Side-chain swaps in a minibinder against an LprI family protein

A binder for this site must cover a largely helical surface where aromatic and aliphatic side chains lie among charged ones, each with different demands once water is displaced. The target is a lysozyme inhibitor LprI family protein from Pseudomonas viridiflava, possibly a single domain of it, and the binder has 73 residues. All structures and effects of sequence changes described here are computed, not measured.

Target sequence: RLYVNEISNPDIITCTQASYAKLDKVLNAQYNSLLSELDSPSKSELLSTHKAWVTLKEEYCDDLKHSGAESPVEIISCKTQFTSFRLSEIIYLHTGVVGDGFYKA

Starting binder: MLSEEEKEEVARELEEALEEAKEEIKKGNAMEGYRILSRAFHQVMSDAKASREYRIKVYGELIVAMRDLLRAR

The binder engages through its second and third helices and the loop between them. Each mutant carries two swaps in the binder and is compared with the current lead, initially the starting sequence.

The first mutant combines arginine 55 to tyrosine with leucine 70 to methionine. Its predicted affinity is far higher. In the third helix, Arg55 hydrogen-bonds to the backbone of target Tyr92 and Leu93, whereas Tyr55 only grazes Leu93. Met70 keeps target Leu56 but leaves Tyr60. Elsewhere, binder Met31, Tyr34 and Phe41 gain packing on target Cys78, Trp53 and Glu89, respectively. Better seating of the second helix may explain the gain, though neither swap can be credited alone. Both are carried forward in the current lead.

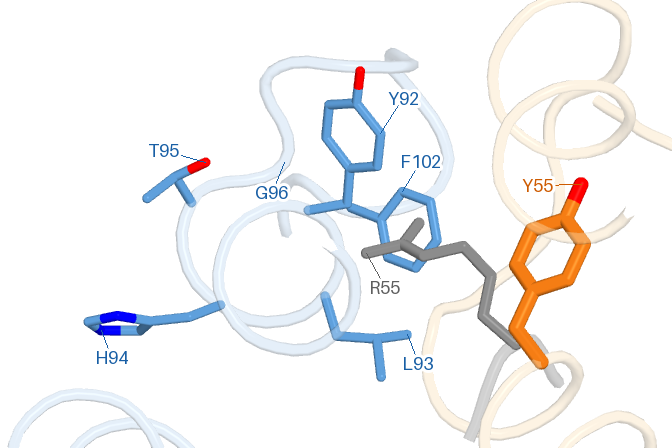
Arginine 55 to tyrosine near target Tyr92 and Leu93, with the old side chain gray, the new one orange and target residues blue. Each close-up shows one of several predicted models, with close polar atoms joined by dashes; the description keeps to bonds found in a majority of the models.

With alanine 30 to leucine and methionine 31 to lysine, the modelled interaction suffers greatly. In the second helix, Leu30 adds target Phe82 to the Tyr60 that alanine touches. Met31 lies against target Tyr60, Cys78, Gln81, Phe82 and Phe85, but Lys31 retains only Gln81. A charged amine probably suits this largely nonpolar patch poorly. The lead stands.

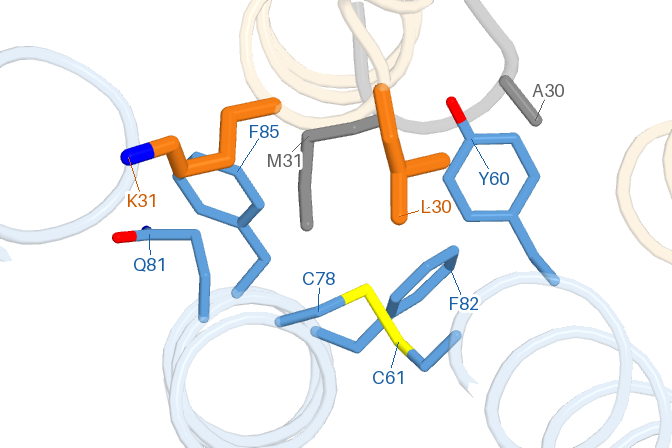
Methionine 31 to lysine and alanine 30 to leucine beside target Tyr60, Gln81, Phe82 and Phe85.

Grafting methionine 1 to leucine and tyrosine 34 to isoleucine onto the current lead loosens its predicted grip sharply. Position 1 makes no lasting contact either way. Binder Tyr34 packs among target Trp53, Phe82, Phe85 and Glu89 and hydrogen-bonds to Trp53 and Glu89. Ile34, lacking ring and hydroxyl, keeps only the phenylalanines, a likely source of the loss. Neither swap is kept.

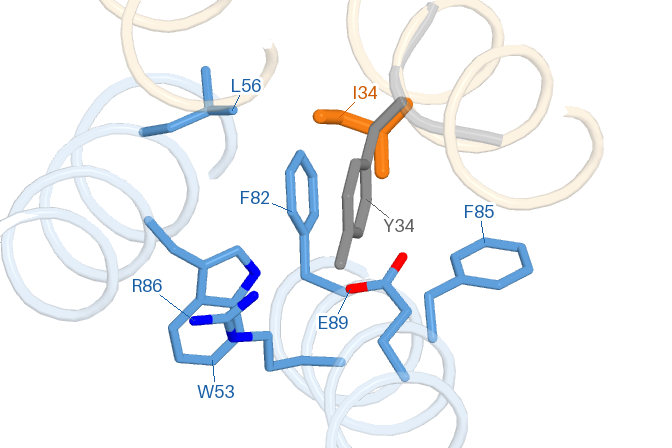
Tyrosine 34 to isoleucine among target Trp53, Phe82, Phe85 and Glu89.

For alanine 50 to valine with serine 51 to leucine, computed affinity declines steeply. Neither position, early in the third helix, steadily touches the target before or after. Binder His42 loses its hydrogen bond to target Ser88, but the contacts offer no direct explanation. The lead is unchanged.

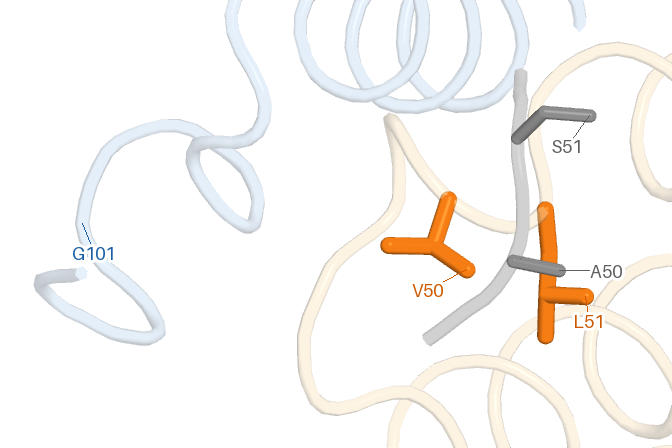
Serine 51 to leucine and alanine 50 to valine, shown with target Gly101.

Introduced together, methionine 1 to leucine and methionine 45 to leucine severely impair predicted binding. Position 1 again stays clear of the target. In the loop, Met45 rests on target Tyr92 and Leu93, while Leu45 merely brushes Tyr92. Binder Phe41 loses target Tyr92 and binder His42 loses target Ser88, suggesting that branched leucine unsettles its neighbours. Both swaps are dropped.

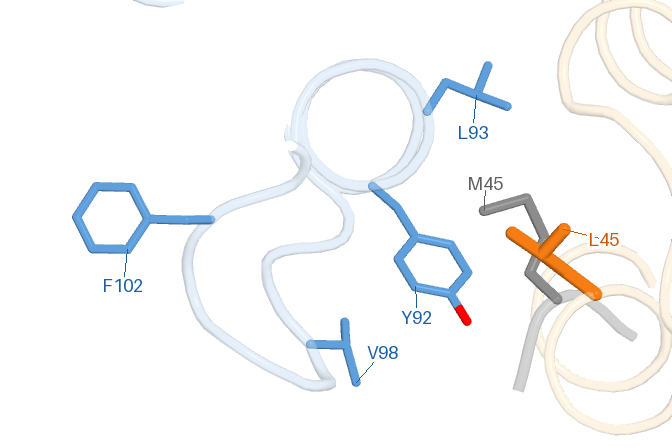
Methionine 45 to leucine near target Tyr92 and Leu93.

The mutant with histidine 42 to valine and methionine 66 to alanine has a far lower expected affinity. His42, ending the second helix, hydrogen-bonds to target Ser88 and packs against Ser88, Glu89 and Tyr92. Val42 cannot offer that side-chain bond and touches target Val98 and Tyr103 instead. Ala66 hardly reaches target Leu56, which Met66 covers. Either loss could matter, and the lead stands.

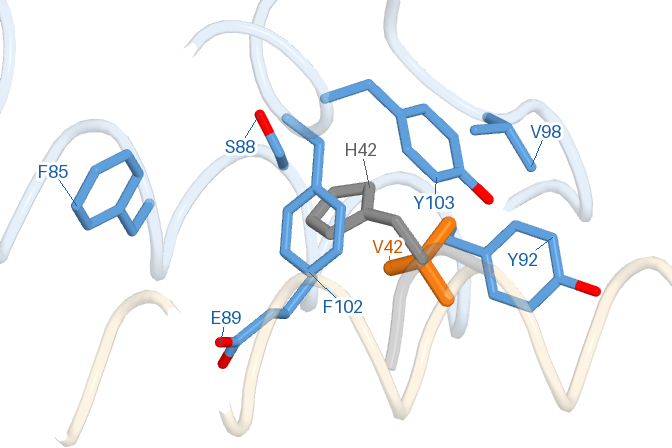
Histidine 42 to valine near target Ser88, Glu89, Tyr92, Val98 and Tyr103.

With tyrosine 34 to leucine and methionine 70 to phenylalanine, the predicted interaction is much weaker. Phe70 extends beyond target Leu56 to Glu59, Tyr60 and Asp63. Leu34, like isoleucine, keeps target Phe82 and Phe85 but forfeits the bonds to Trp53 and Glu89. Extra nonpolar bulk in the third helix apparently cannot compensate. Neither swap is retained.

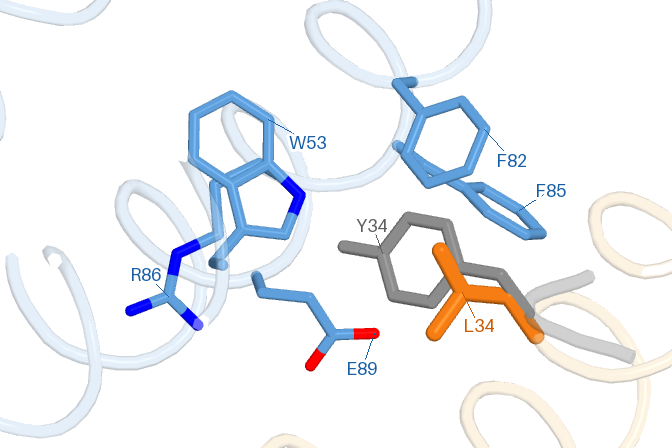
Tyrosine 34 to leucine among target Trp53, Phe82, Phe85 and Glu89.

Adding methionine 31 to arginine and tyrosine 34 to leucine greatly loosens the modelled grip. Arg31 keeps target Cys78, Gln81 and Phe82 but loses Tyr60 and Phe85, and Leu34 holds only Phe82. Bringing a charge to this aromatic patch while removing the tyrosine ring plausibly weakens it twice over. The lead stays.

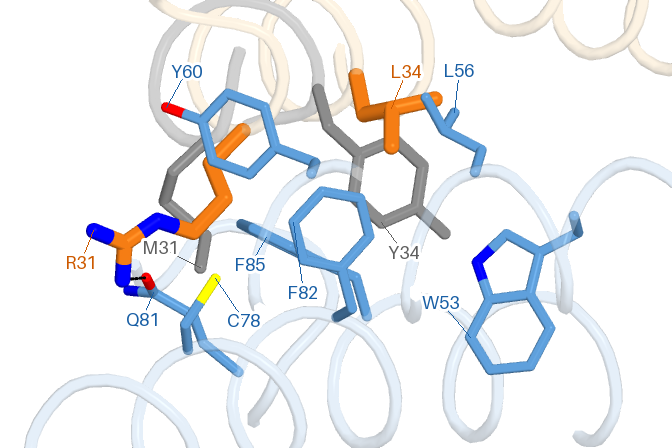
Methionine 31 to arginine and tyrosine 34 to leucine near target Trp53, Tyr60, Phe82 and Phe85.

Tyrosine 34 to lysine with lysine 49 to arginine brings a large decline in predicted affinity. Position 49 has no stable contact in either form. Lys34 forms a salt bridge with target Glu89 and touches Phe82, but gives up Trp53 and Phe85. Pairing with the acid seems no substitute for a ring that also fills the space. Both swaps are discarded.

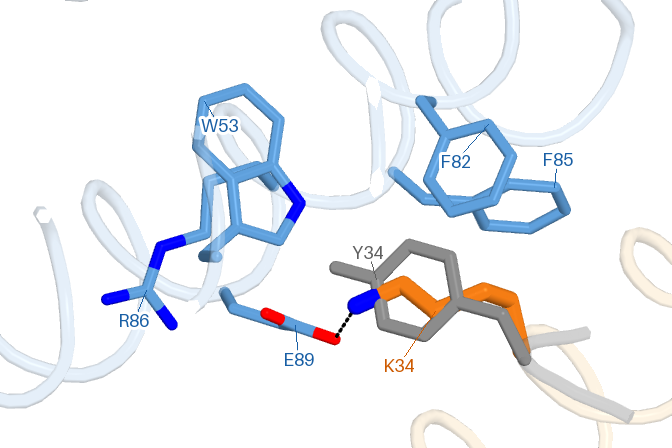
Tyrosine 34 to lysine near target Trp53, Phe82 and Glu89.

Swapped into the current lead, alanine 30 to leucine and methionine 45 to lysine boost predicted binding. Leu30 spans target Leu56, Tyr60 and Phe82, where alanine reaches only Tyr60. Lys45 gives up methionine's contacts with the target, while binder Ala48 gains target Tyr92 and binder His42 gains target Val98 and a bond to the Ser88 backbone. Fuller nonpolar packing and a resettled loop may both contribute. This mutant becomes the current lead, and its Leu30 hints that Lys31 caused the earlier pairing's decline.

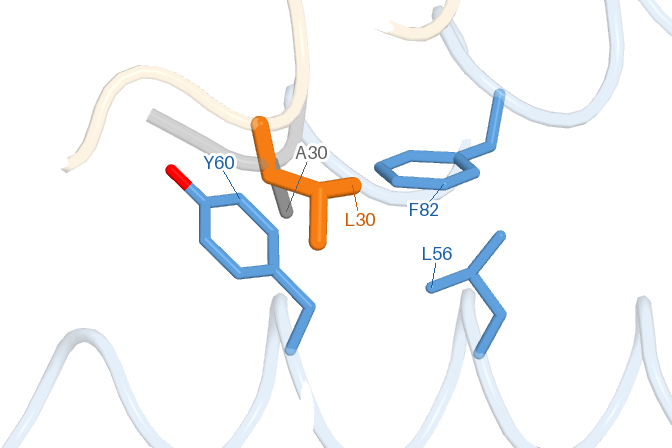
Alanine 30 to leucine beside target Leu56, Tyr60 and Phe82.

With lysine 45 to leucine and valine 64 to tyrosine, predicted affinity is far lower. Neither residue at 45 holds the target. In the third helix, Tyr64 packs against target Thr49 and Ala52, which valine only skims, but binder His42 loses its bonds to target Ser88. Local packing may come at the expense of fit elsewhere. The lead stands.

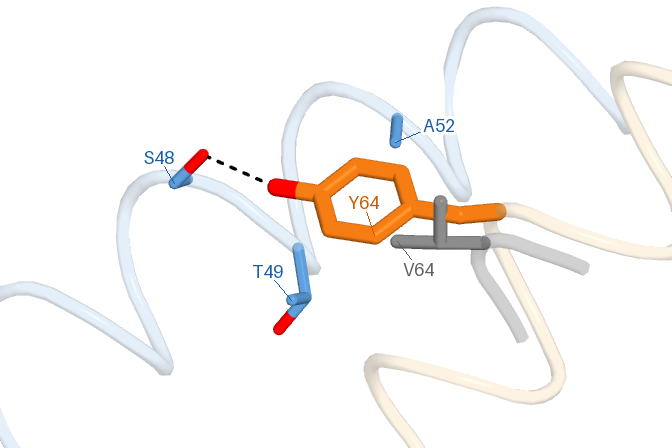
Valine 64 to tyrosine beside target Ser48, Thr49 and Ala52.

The computed interaction suffers badly with serine 38 to phenylalanine and glycine 60 to serine. In the second helix, Ser38 hydrogen-bonds to target Glu89, whereas Phe38 lies on Ser88 with no hydroxyl to offer. Ser60, in the third, gains bonds to target Glu45 and Thr49, which glycine at most grazes. Binder Leu30, Met31 and Tyr34 all lose packing, suggesting that added bulk displaces their helix. Neither swap is kept.

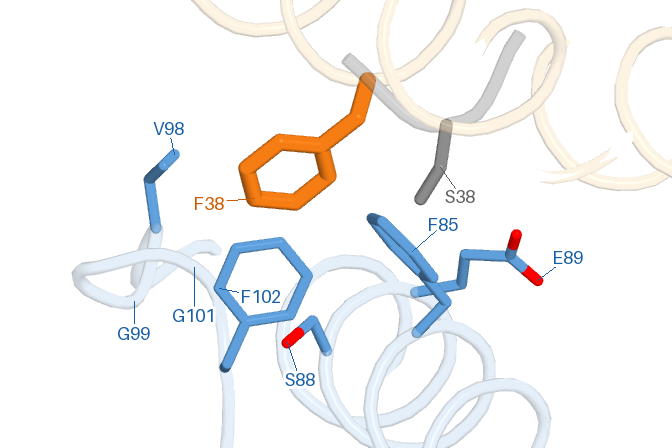
Serine 38 to phenylalanine near target Ser88 and Glu89.

Grafting on phenylalanine 41 to tyrosine and tyrosine 59 to threonine loosens the expected grip considerably. Tyr41 keeps target Tyr92 and Leu93 but loses Glu89. Tyr59 hydrogen-bonds to that glutamate from the third helix, while the shorter Thr59 scarcely reaches it. Binder Ser38 also loses its bond, so the acid is probably left short of partners. The lead is unchanged.

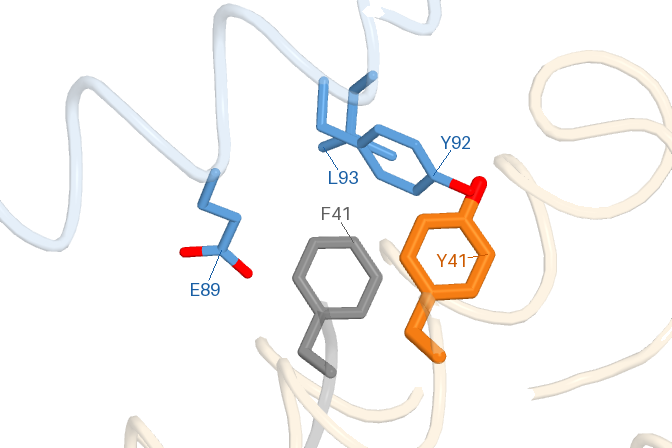
Phenylalanine 41 to tyrosine beside target Glu89, Tyr92 and Leu93.

For serine 38 to phenylalanine with isoleucine 56 to leucine, predicted affinity falls steeply. Phe38 now packs broadly, from target Phe85 to Gly101, but again lacks the Glu89 bond. In the third helix, Ile56 fits among target Leu38, Glu45, Leu46 and Leu93, while Leu56 keeps only Leu38 and Leu46. Shape may matter here as much as hydrophobicity. Both swaps are dropped.

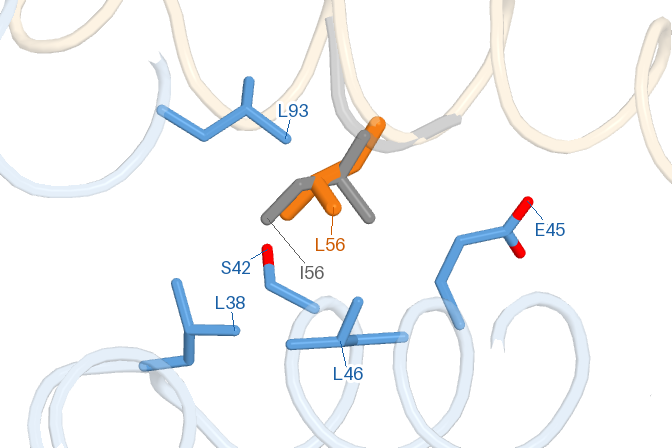
Isoleucine 56 to leucine among target Leu38, Glu45, Leu46 and Leu93.

Together, methionine 31 to lysine and valine 64 to tyrosine strongly impair modelled binding. Tyr64 packs on target Thr49 and Ala52 and hydrogen-bonds to Ser48. Lys31 abandons methionine's packing and only brushes target Tyr60 and Phe82, and binder Leu30 and Tyr34 lose contacts too. This again suggests that the patch disfavors charge. The lead stays.

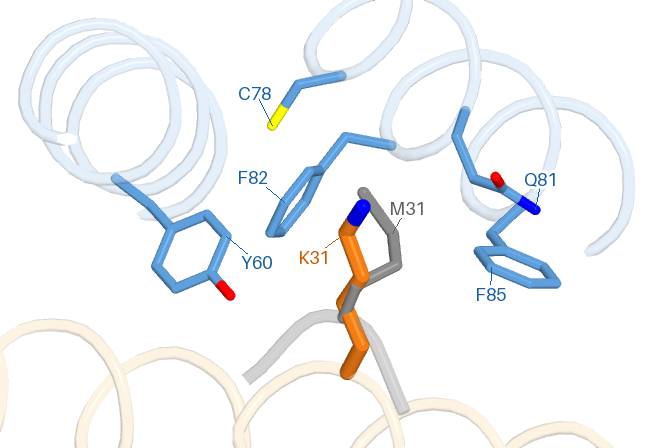
Methionine 31 to lysine near target Tyr60, Cys78, Phe82 and Phe85.

With methionine 31 to lysine and lysine 45 to leucine, predicted affinity is far lower. Lys31 keeps target Gln81 and Phe82 but loses Cys78 and Phe85. Leu45 gains a backbone hydrogen bond to target Tyr92, which apparently cannot offset the thinner packing. Neither swap is adopted.

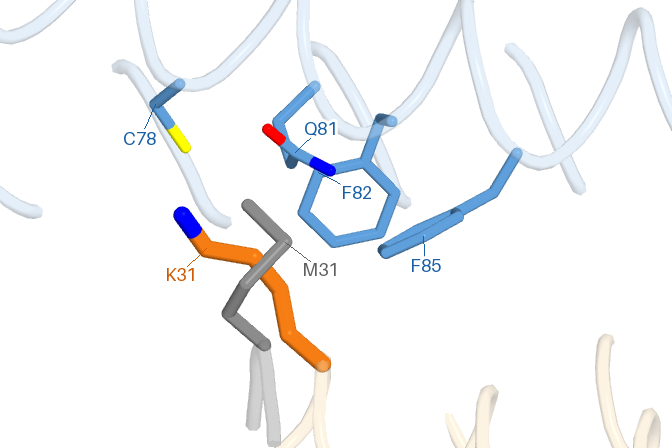
Methionine 31 to lysine beside target Cys78, Gln81, Phe82 and Phe85.

The best design overall carries alanine 30 to leucine, methionine 45 to lysine, arginine 55 to tyrosine and leucine 70 to methionine. It is predicted to bind far better than the starting sequence, with a confidently modelled interface.

Final binder: MLSEEEKEEVARELEEALEEAKEEIKKGNLMEGYRILSRAFHQVKSDAKASREYYIKVYGELIVAMRDLMRAR

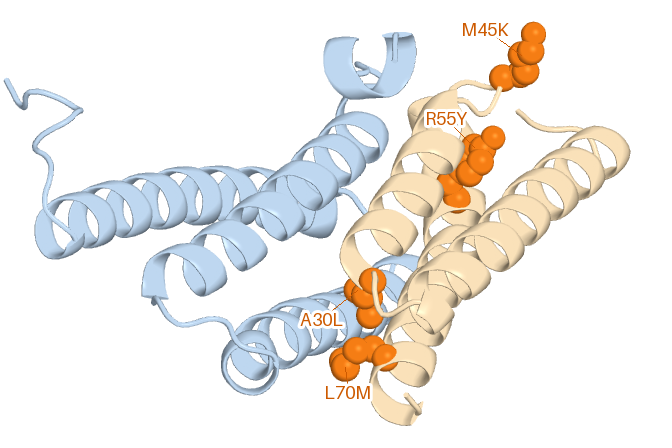
The final complex, with the target pale blue, the binder pale orange and side chains that differ from the start as orange spheres.

Although no swap is tested alone, the predictions favor nonpolar side chains at binder positions 30 and 31, leucine and methionine, against the target patch around Tyr60, Phe82 and Phe85. They favor tyrosine at 34, whose ring packs there while its hydroxyl bonds to target Trp53 and Glu89. That glutamate also takes hydrogen bonds from binder Ser38 and Tyr59, and binder His42 supplies the polar partner for target Ser88. Binder Phe41 and Ile56 cover target Leu93, binder Met66 and Met70 cover target Leu56, and binder Arg52, Arg71 and Arg73 pair with target Glu37, Glu59 and Asp63, respectively.

The predictions disfavor mutants with a positive charge at 31, an aliphatic residue or lysine at 34, a bulky ring at 38 or 64, or leucine at 45. New contacts at one position generally do not pay when the packing and hydrogen bonds along the binder's second helix are lost.